A tryptophan on a loop marked one end of the binding site on the assimilatory nitrite reductase small subunit from Micrococcaceae. From there the site extended along a largely nonpolar strand that also carried an arginine. The starting design was a 66-residue minibinder. All structures and binding verdicts here were predicted from computer models, and none was measured.

Target sequence: MALGMTSGVAADWLPACWIDDLPIGWGQSLWLDGRQVAIFRFPDGTVHATSPACPSTGAPVMAAGIMGTRLTSEGLVHTLTGAGRKEGYRLDTGECLAPDRPRLPVHPVRVEAGRVLVGAATLQLPQE

Starting binder: SVEAAMKRYFAQVKAYVKLAKEGKISDEELFDRSLFNLEDAFPEVDIDEEAFYEVFDDIVEYAENQ

Folding the sequences together gives this model.
Amino acid sequence: MALGMTSGVAADWLPACWIDDLPIGWGQSLWLDGRQVAIFRFPDGTVHATSPACPSTGAPVMAAGIMGTRLTSEGLVHTLTGAGRKEGYRLDTGECLAPDRPRLPVHPVRVEAGRVLVGAATLQLPQE
Amino acid sequence: SVEAAMKRYFAQVKAYVKLAKEGKISDEELFDRSLFNLEDAFPEVDIDEEAFYEVFDDIVEYAENQ
């Protein structure tokens, strides 16, 4: 068997599920690569994947979060807000919408021929 | 744009309505999440919850026809 790992430049894509099996507007937890990942299908067909853990508490509750949209000065972003409705995150980067709060780790996602593929590694955001 | 944001909002409400009809969420959760989504989409606008309650049936009907 040839190893699929060539470098850290290209993301390893894990087959997660069929998009038609994801409920629109409601998060799900899936077991991928030895851990849980939270998956969110938006009405426009966009799919996002995150760590299942709340960044501030560590509790594995993000799949139960509230999916939404925020109009920003940069345009529209998809959001995920914790079930306590205190911390919202933009899903393209995982950054908290409130300043100086921990980031929600997010995975890259692709949809190809109805298959949802999740990048094994979370996106890295430089720290300042 | 505001127009595009409202389009996404109604698409999300439509998804909640489907979940509620399937028994996966309650009518209370449908209402609460739909209100939160509107407040969150436009954080600079103060949404009157009572006014929202008064029009929510119309919002649901509109969303279902999208």

On the binder's first helix, R8 lay against target T69 and L76, while A11, Q12, A15 and L19 met target P43, G25, I24 and W26, respectively. Binder I25, E29 and R33 also gathered around target W26. Along the second helix, binder R33, F36, N37 and D40 followed the target strand from I66 to R70. Each variant was made from, and compared with, the best design so far, called the parent.

## Variant 1: position 40

D to E at position 40 was a probable large impairment of binding. In the parent, this second-helix aspartate held target R70 through a salt bridge and a backbone hydrogen bond. Glutamate kept the charge and added a methylene, but the variant could not be placed reliably on the target. The extra reach may have fitted poorly in this particular parent.

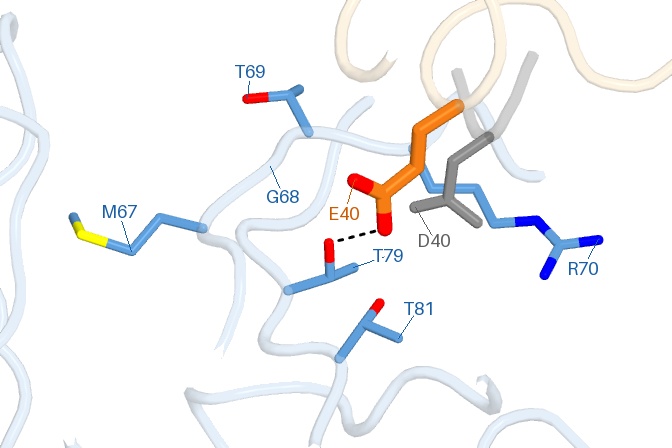
D to E at binder position 40, with the old side chain gray, the new one orange, and target residues including R70, T79 and T81 blue. Only one of the repeated predictions is pictured each time, with dashes for its possible hydrogen bonds; the description keeps to bonds found in a majority of the models.

## Variant 2: positions 32 and 36

The binding prediction for D to E at position 32 with F to H at position 36 was a large loss. Binder D32 had grazed target R85, and E32 found no lasting partner. Binder F36 had rested on target I66, T81 and R85. Histidine kept I66 and T81 and hydrogen-bonded to the latter, but left R85. A smaller, more polar ring may have covered this patch less well, although neither substitution was tested alone.

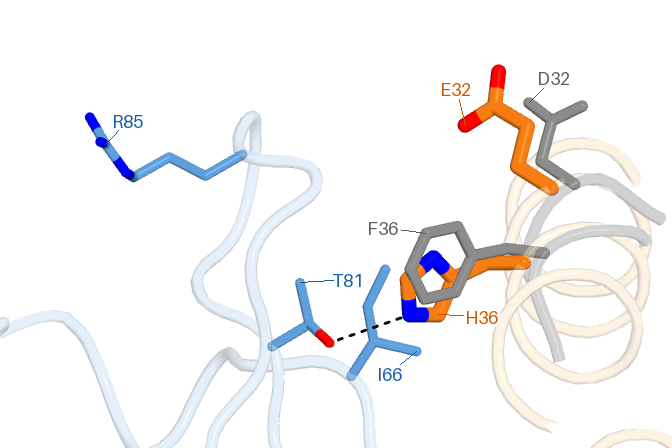
F to H at position 36 and D to E at position 32, beside target I66, T81 and R85.

## Variant 3: position 15

Put simply, A to Q at position 15 was predicted to make the binder stick much less tightly. The alanine's methyl group, on the first helix, had sat against target I24. With glutamine, no dependable bound arrangement emerged, suggesting that a long polar side chain did not suit this close nonpolar contact.

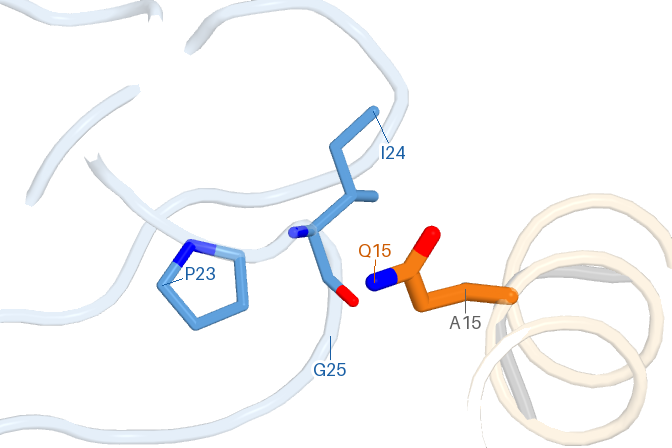
A to Q at position 15, overlaid on the parent's pose near target P23, I24 and G25.

## Variant 4: position 16

Y to W at position 16 came out as a probable severe impairment. Binder Y16 had only brushed target G25, I66 and M67, yet the tryptophan variant had no well-defined place on the target. Such light contacts explained little, though there may have been no room for a larger ring.

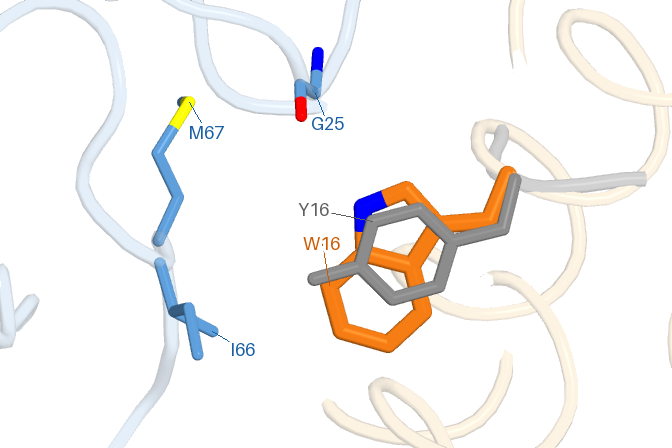
Y to W at position 16, superimposed on the parent's pose by target G25, I66 and M67.

## Variant 5: position 33

For R to Y at position 33, the computed call was a large loss. Binder R33 had lain against target W26 and I66 and hydrogen-bonded to the backbone of target A64 and G65. The variant's placement was uncertain. A rigid phenol probably could not reproduce arginine's combination of a flexible stem and a positively charged, hydrogen-donating tip.

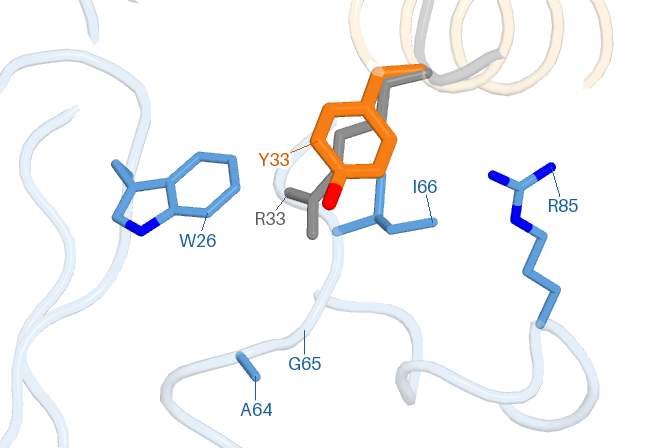
R to Y at position 33, overlaid on the parent's pose among target W26, A64, G65 and I66.

## Variant 6: position 15

A to G at position 15 was expected to loosen the binder's hold greatly. It removed the methyl group that had met target I24, and no convincing complex resulted. Glycine also tends to destabilize helices, so the cost may have come from the binder's shape as well as its packing.

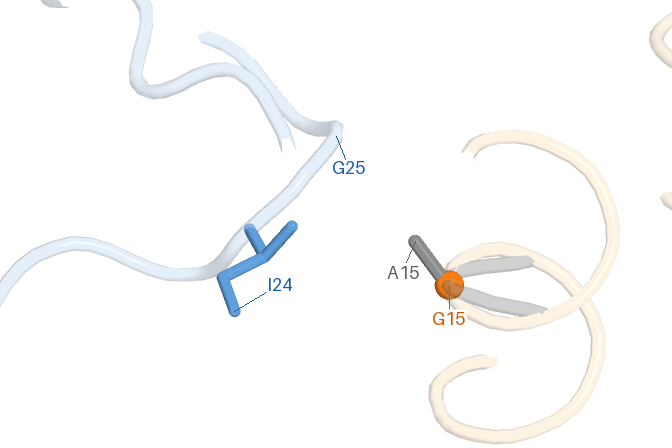
A to G at position 15, set on the parent's pose next to target I24 and G25.

## Variant 7: positions 5 and 8

A to V at position 5 with R to I at position 8 was a probable improvement. Binder A5 had scarcely reached target L71 and L76, whereas valine settled against both. Binder R8 had contacted target T69 and L76 and hydrogen-bonded to H78; isoleucine kept T69 and otherwise turned to target P43 and D44. Binder Q12 gained packing against target G25, while binder A15 lost target I24.

Better nonpolar coverage plausibly outweighed the lost hydrogen bond, though the credit could not be divided between the substitutions. Both were carried forward in the new parent.

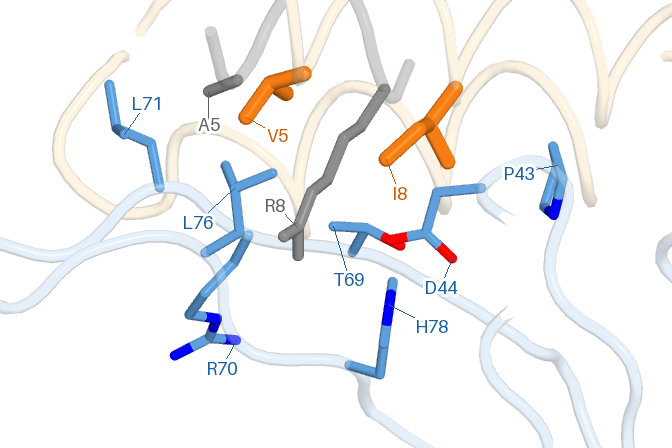
R to I at position 8 and A to V at position 5, with target P43, D44, T69, L71, L76 and H78.

## Variant 8: positions 4, 11 and 33

The modelled call for A to V at position 4, A to T at position 11 and R to A at position 33 was a large loss. Binder position 4 still only skimmed target L76, and position 11 still met target P43. Alanine at 33, however, hardly reached target W26 and gave up target I66 and the hydrogen bond to the A64 backbone.

Elsewhere, binder Q12 moved its hydrogen bond from the backbone of target G25 to that of M67 and picked up target P43, and binder A15 regained target I24. Binder V5 lost target L76, and binder A41 lost a backbone hydrogen bond with target L71. Removing the arginine seemed the likeliest cause, but it was not isolated.

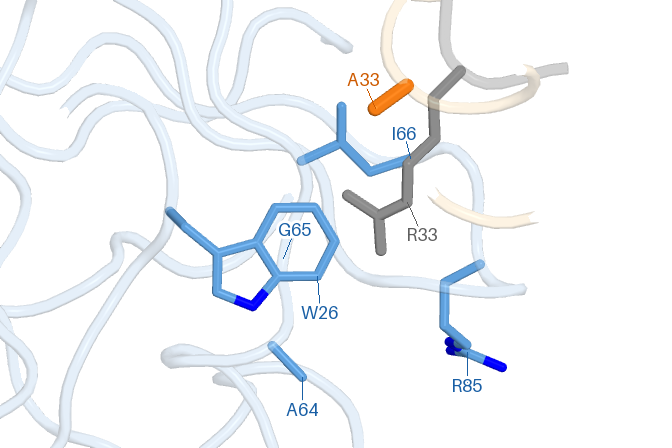
R to A at position 33, facing target W26, A64, G65 and I66.

## Variant 9: position 19

In short, L to F at position 19 was predicted to make the binder stick more tightly. Both side chains reached from the first helix to target W26, but an aromatic ring probably matched the flat indole better than a branched chain did. The gain came even though binder R33 lost its hydrogen bond to the target A64 backbone. F19 became part of the parent.

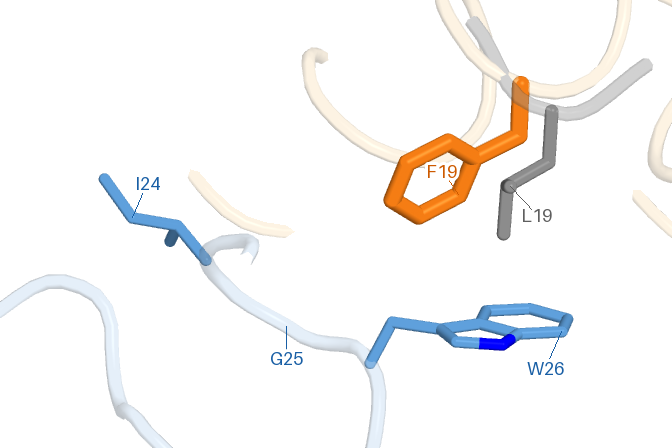
L to F at position 19, alongside target I24, G25 and W26.

## Variant 10: positions 24 and 36

K to I at position 24 with F to Y at position 36 was a probable major impairment. Binder K24, in the loop between the helices, had leaned on target W26, and binder F36 on target I66, T81 and R85. The variant gave no trustworthy binding geometry. Isoleucine may have lacked lysine's reach, or tyrosine's hydroxyl may have been hard to accommodate.

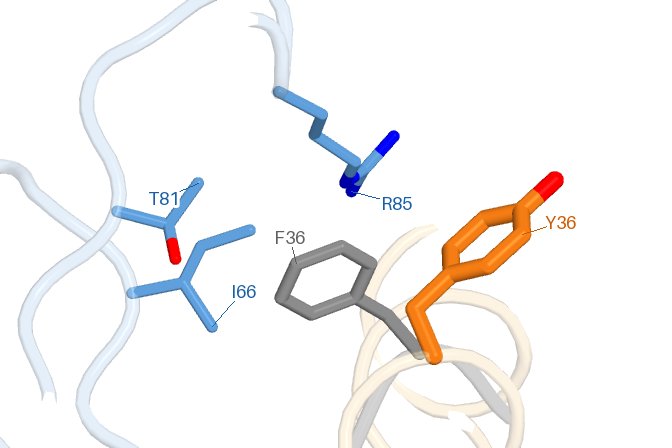
F to Y at position 36, overlaid on the parent's pose against target I66, T81 and R85.

## Variant 11: positions 36 and 37

The prediction for F to Q at position 36 with N to W at position 37 was a large loss of binding. Glutamine left the target patch of I66, T81 and R85 without finding a stable alternative. Tryptophan preserved asparagine's hydrogen bond to the target M67 backbone and added packing against target G68 and T69. Meanwhile, binder D40 lost its salt bridge to target R70 and its hydrogen bond to target T79, and binder A41 lost its backbone bond with target L71. The new packing apparently could not offset these losses along the second helix.

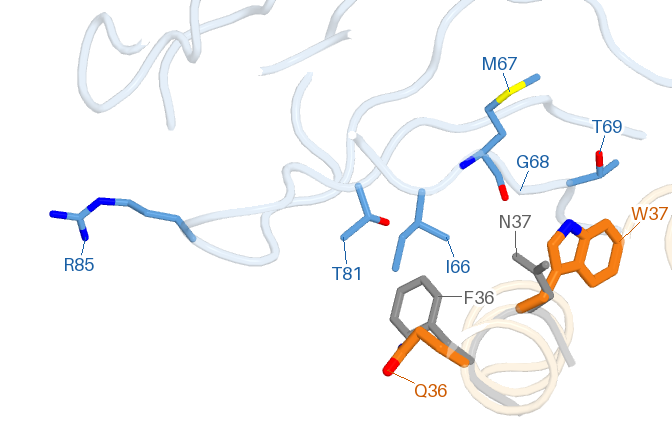
N to W at position 37 and F to Q at position 36, with target I66, M67, G68, T69 and T81.

## Variant 12: positions 12, 17 and 40

Together, Q to M at position 12, V to T at position 17 and D to E at position 40 were expected to tighten binding. Methionine gave up glutamine's hydrogen bond to the target G25 backbone but nestled among target G25, P43 and M67. Binder position 17 had no lasting target contact before or after. Binder E40 kept the salt bridge to target R70, without aspartate's hydrogen bonds to R70 and T79. Binder V5, A15 and F19 gained contacts with target T69, I24 and P23, respectively.

Because E40 alone had fared badly in the starting design, methionine's nonpolar packing was a plausible source of the gain, although glutamate may simply have fitted this parent better. All three substitutions were carried forward.

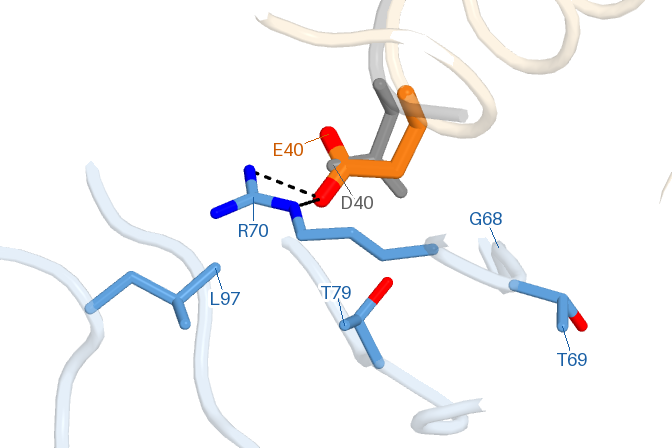
D to E at position 40, near target T69, R70, T79 and L97.

## Variant 13: position 36

F to W at position 36 was a probable steep impairment. In this parent, binder F36 lay against target I66 and T81. Tryptophan left the binder without a credible docked position, suggesting that the size and shape of the ring mattered beyond its aromatic character.

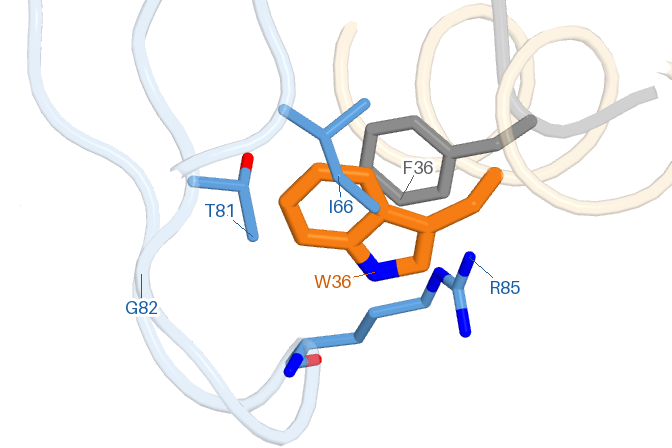
F to W at position 36, superimposed on the parent's pose by target I66, T81, G82 and R85.

## Variant 14: position 25

The computed verdict on I to Y at position 25 was a large loss. This binder loop residue had rested on target W26, and the variant's binding mode was unresolved. Although a ring had helped at position 19, a long, polar-tipped one here may have crowded the tryptophan or distorted the binder's loop.

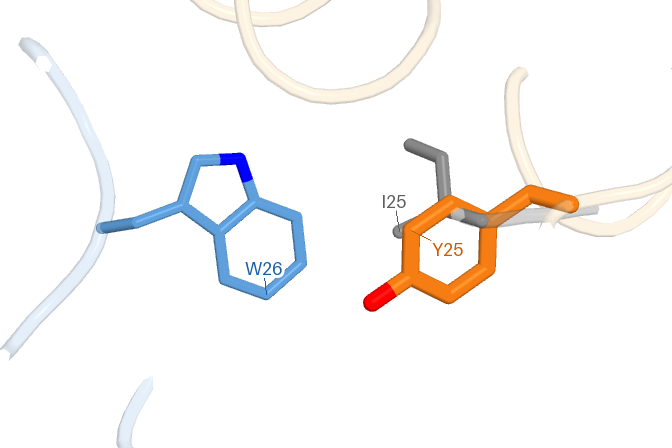
I to Y at position 25, set on the parent's pose beside target W26.

## Variant 15: positions 33 and 40

Put plainly, R to E at position 33 with E to R at position 40 was predicted to weaken the binder's grip sharply. Binder R33 had contacted target W26, and binder E40 had paired with target R70. With both charges reversed, no reliable complex was found. Arginine facing arginine was probably repulsive, and glutamate may have been a poor partner for the indole face.

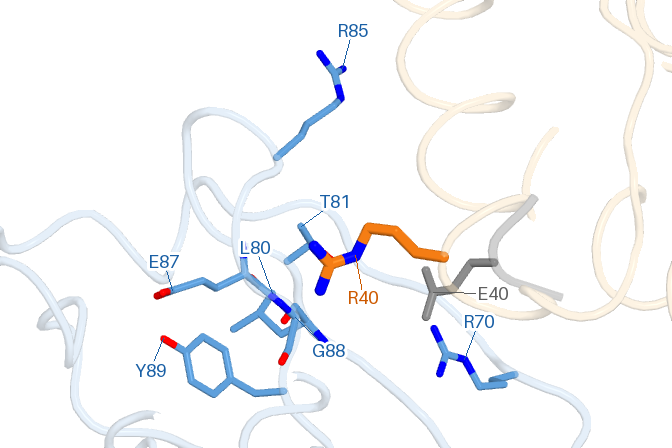
E to R at position 40, overlaid on the parent's pose near target R70, T81, R85 and E87.

## Variant 16: positions 5, 33 and 36

V to I at position 5, R to L at position 33 and F to W at position 36 amounted to a probable large impairment. Binder V5 had covered target T69, L71 and L76, binder R33 target W26, and binder F36 target I66 and T81. The variant could not be positioned with any certainty. Tryptophan at 36 had been damaging alone and may have sufficed here, so little could be learned about the other substitutions.

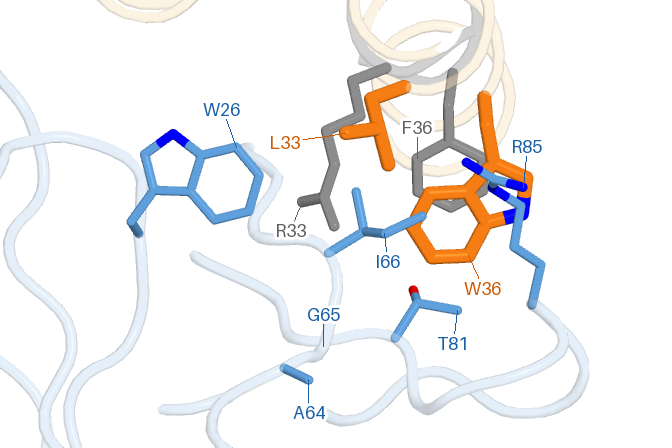
F to W at position 36 and R to L at position 33, laid over the parent's pose with target W26, I66 and T81.

## Variant 17: position 8

For I to Y at position 8, the predicted call was a large loss. Binder I8 had fitted against target P43, D44 and T69, and the tyrosine variant had no clear bound orientation. Since flexible arginine had been accommodated here earlier, the ring's rigid width seemed a likelier problem than its length.

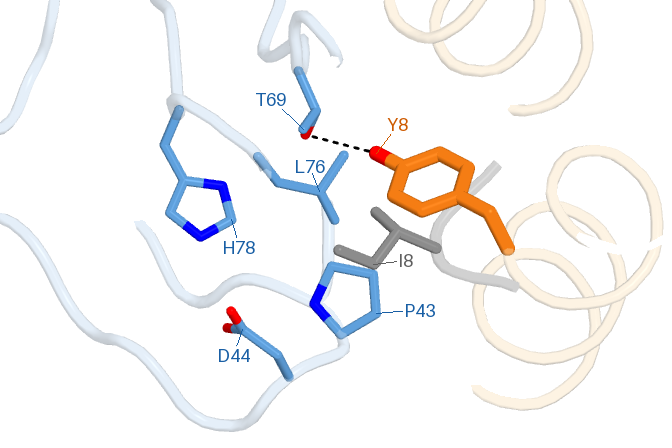
I to Y at position 8, among target P43, D44, T69, L76 and H78.

## Variant 18: positions 2, 12 and 40

V to I at position 2, M to I at position 12 and E to Y at position 40 were expected to make the binder hold far less tightly. Binder V2 had only grazed target L71, but binder M12 had lain among target G25, P43 and M67, and binder E40 had paired with target R70. The new contacts could not be determined. Tyrosine lacked the charge for a salt bridge, and branched isoleucine may not have reached as methionine did, but the effects were not separated.

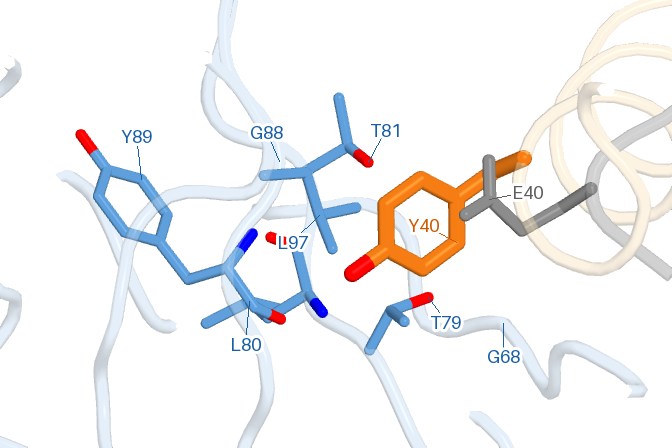
E to Y at position 40, overlaid on the parent's pose near target G68, T79, T81 and Y89.

## The best design and what the target favored

Variant 12 was the best design overall, with a confidently modelled interface and far better predicted binding than the start. It carried A to V at position 5, R to I at 8, Q to M at 12, V to T at 17, L to F at 19 and D to E at 40.

Final binder: SVEAVMKIYFAMVKAYTKFAKEGKISDEELFDRSLFNLEEAFPEVDIDEEAFYEVFDDIVEYAENQ

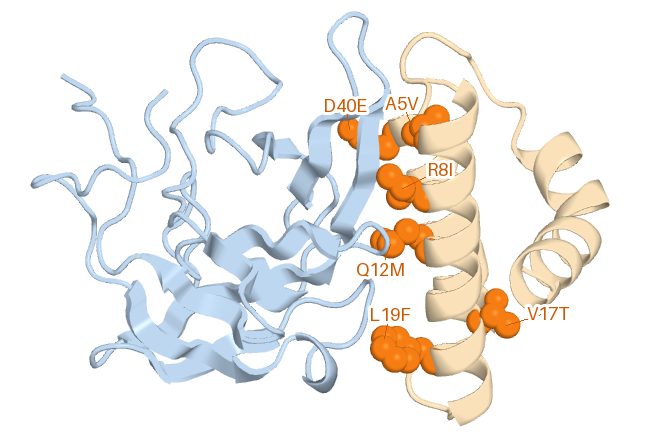
The whole final complex, with the target pale blue, the binder pale orange and the side chains that differ from the start as orange spheres.

The predictions favored a nonpolar face on the binder's first helix: valine at 5 against target T69, L71 and L76, isoleucine at 8 and flexible methionine at 12 around target P43, and alanine at 15 against target I24. Target W26 was best surrounded by phenylalanine at 19, isoleucine at 25 and arginine at 33. Of the retained substitutions, only F19 showed its predicted benefit alone.

Along the target strand, the models favored phenylalanine at binder position 36 against target I66 and T81, a hydrogen bond from binder N37 to the target M67 backbone, and an acidic side chain at 40 opposite target R70, with its best length apparently depending on the rest of the binder. Binder A41, F42 and P43 extended the interface over target R70 and L71.

The predictions disfavored bulkier aromatics at binder positions 8, 16, 25 and 36, and either glutamine or glycine at 15. Every variant that replaced binder R33 or F36, or removed the negative charge at 40, was predicted to bind much worse, although many of those carried other substitutions too.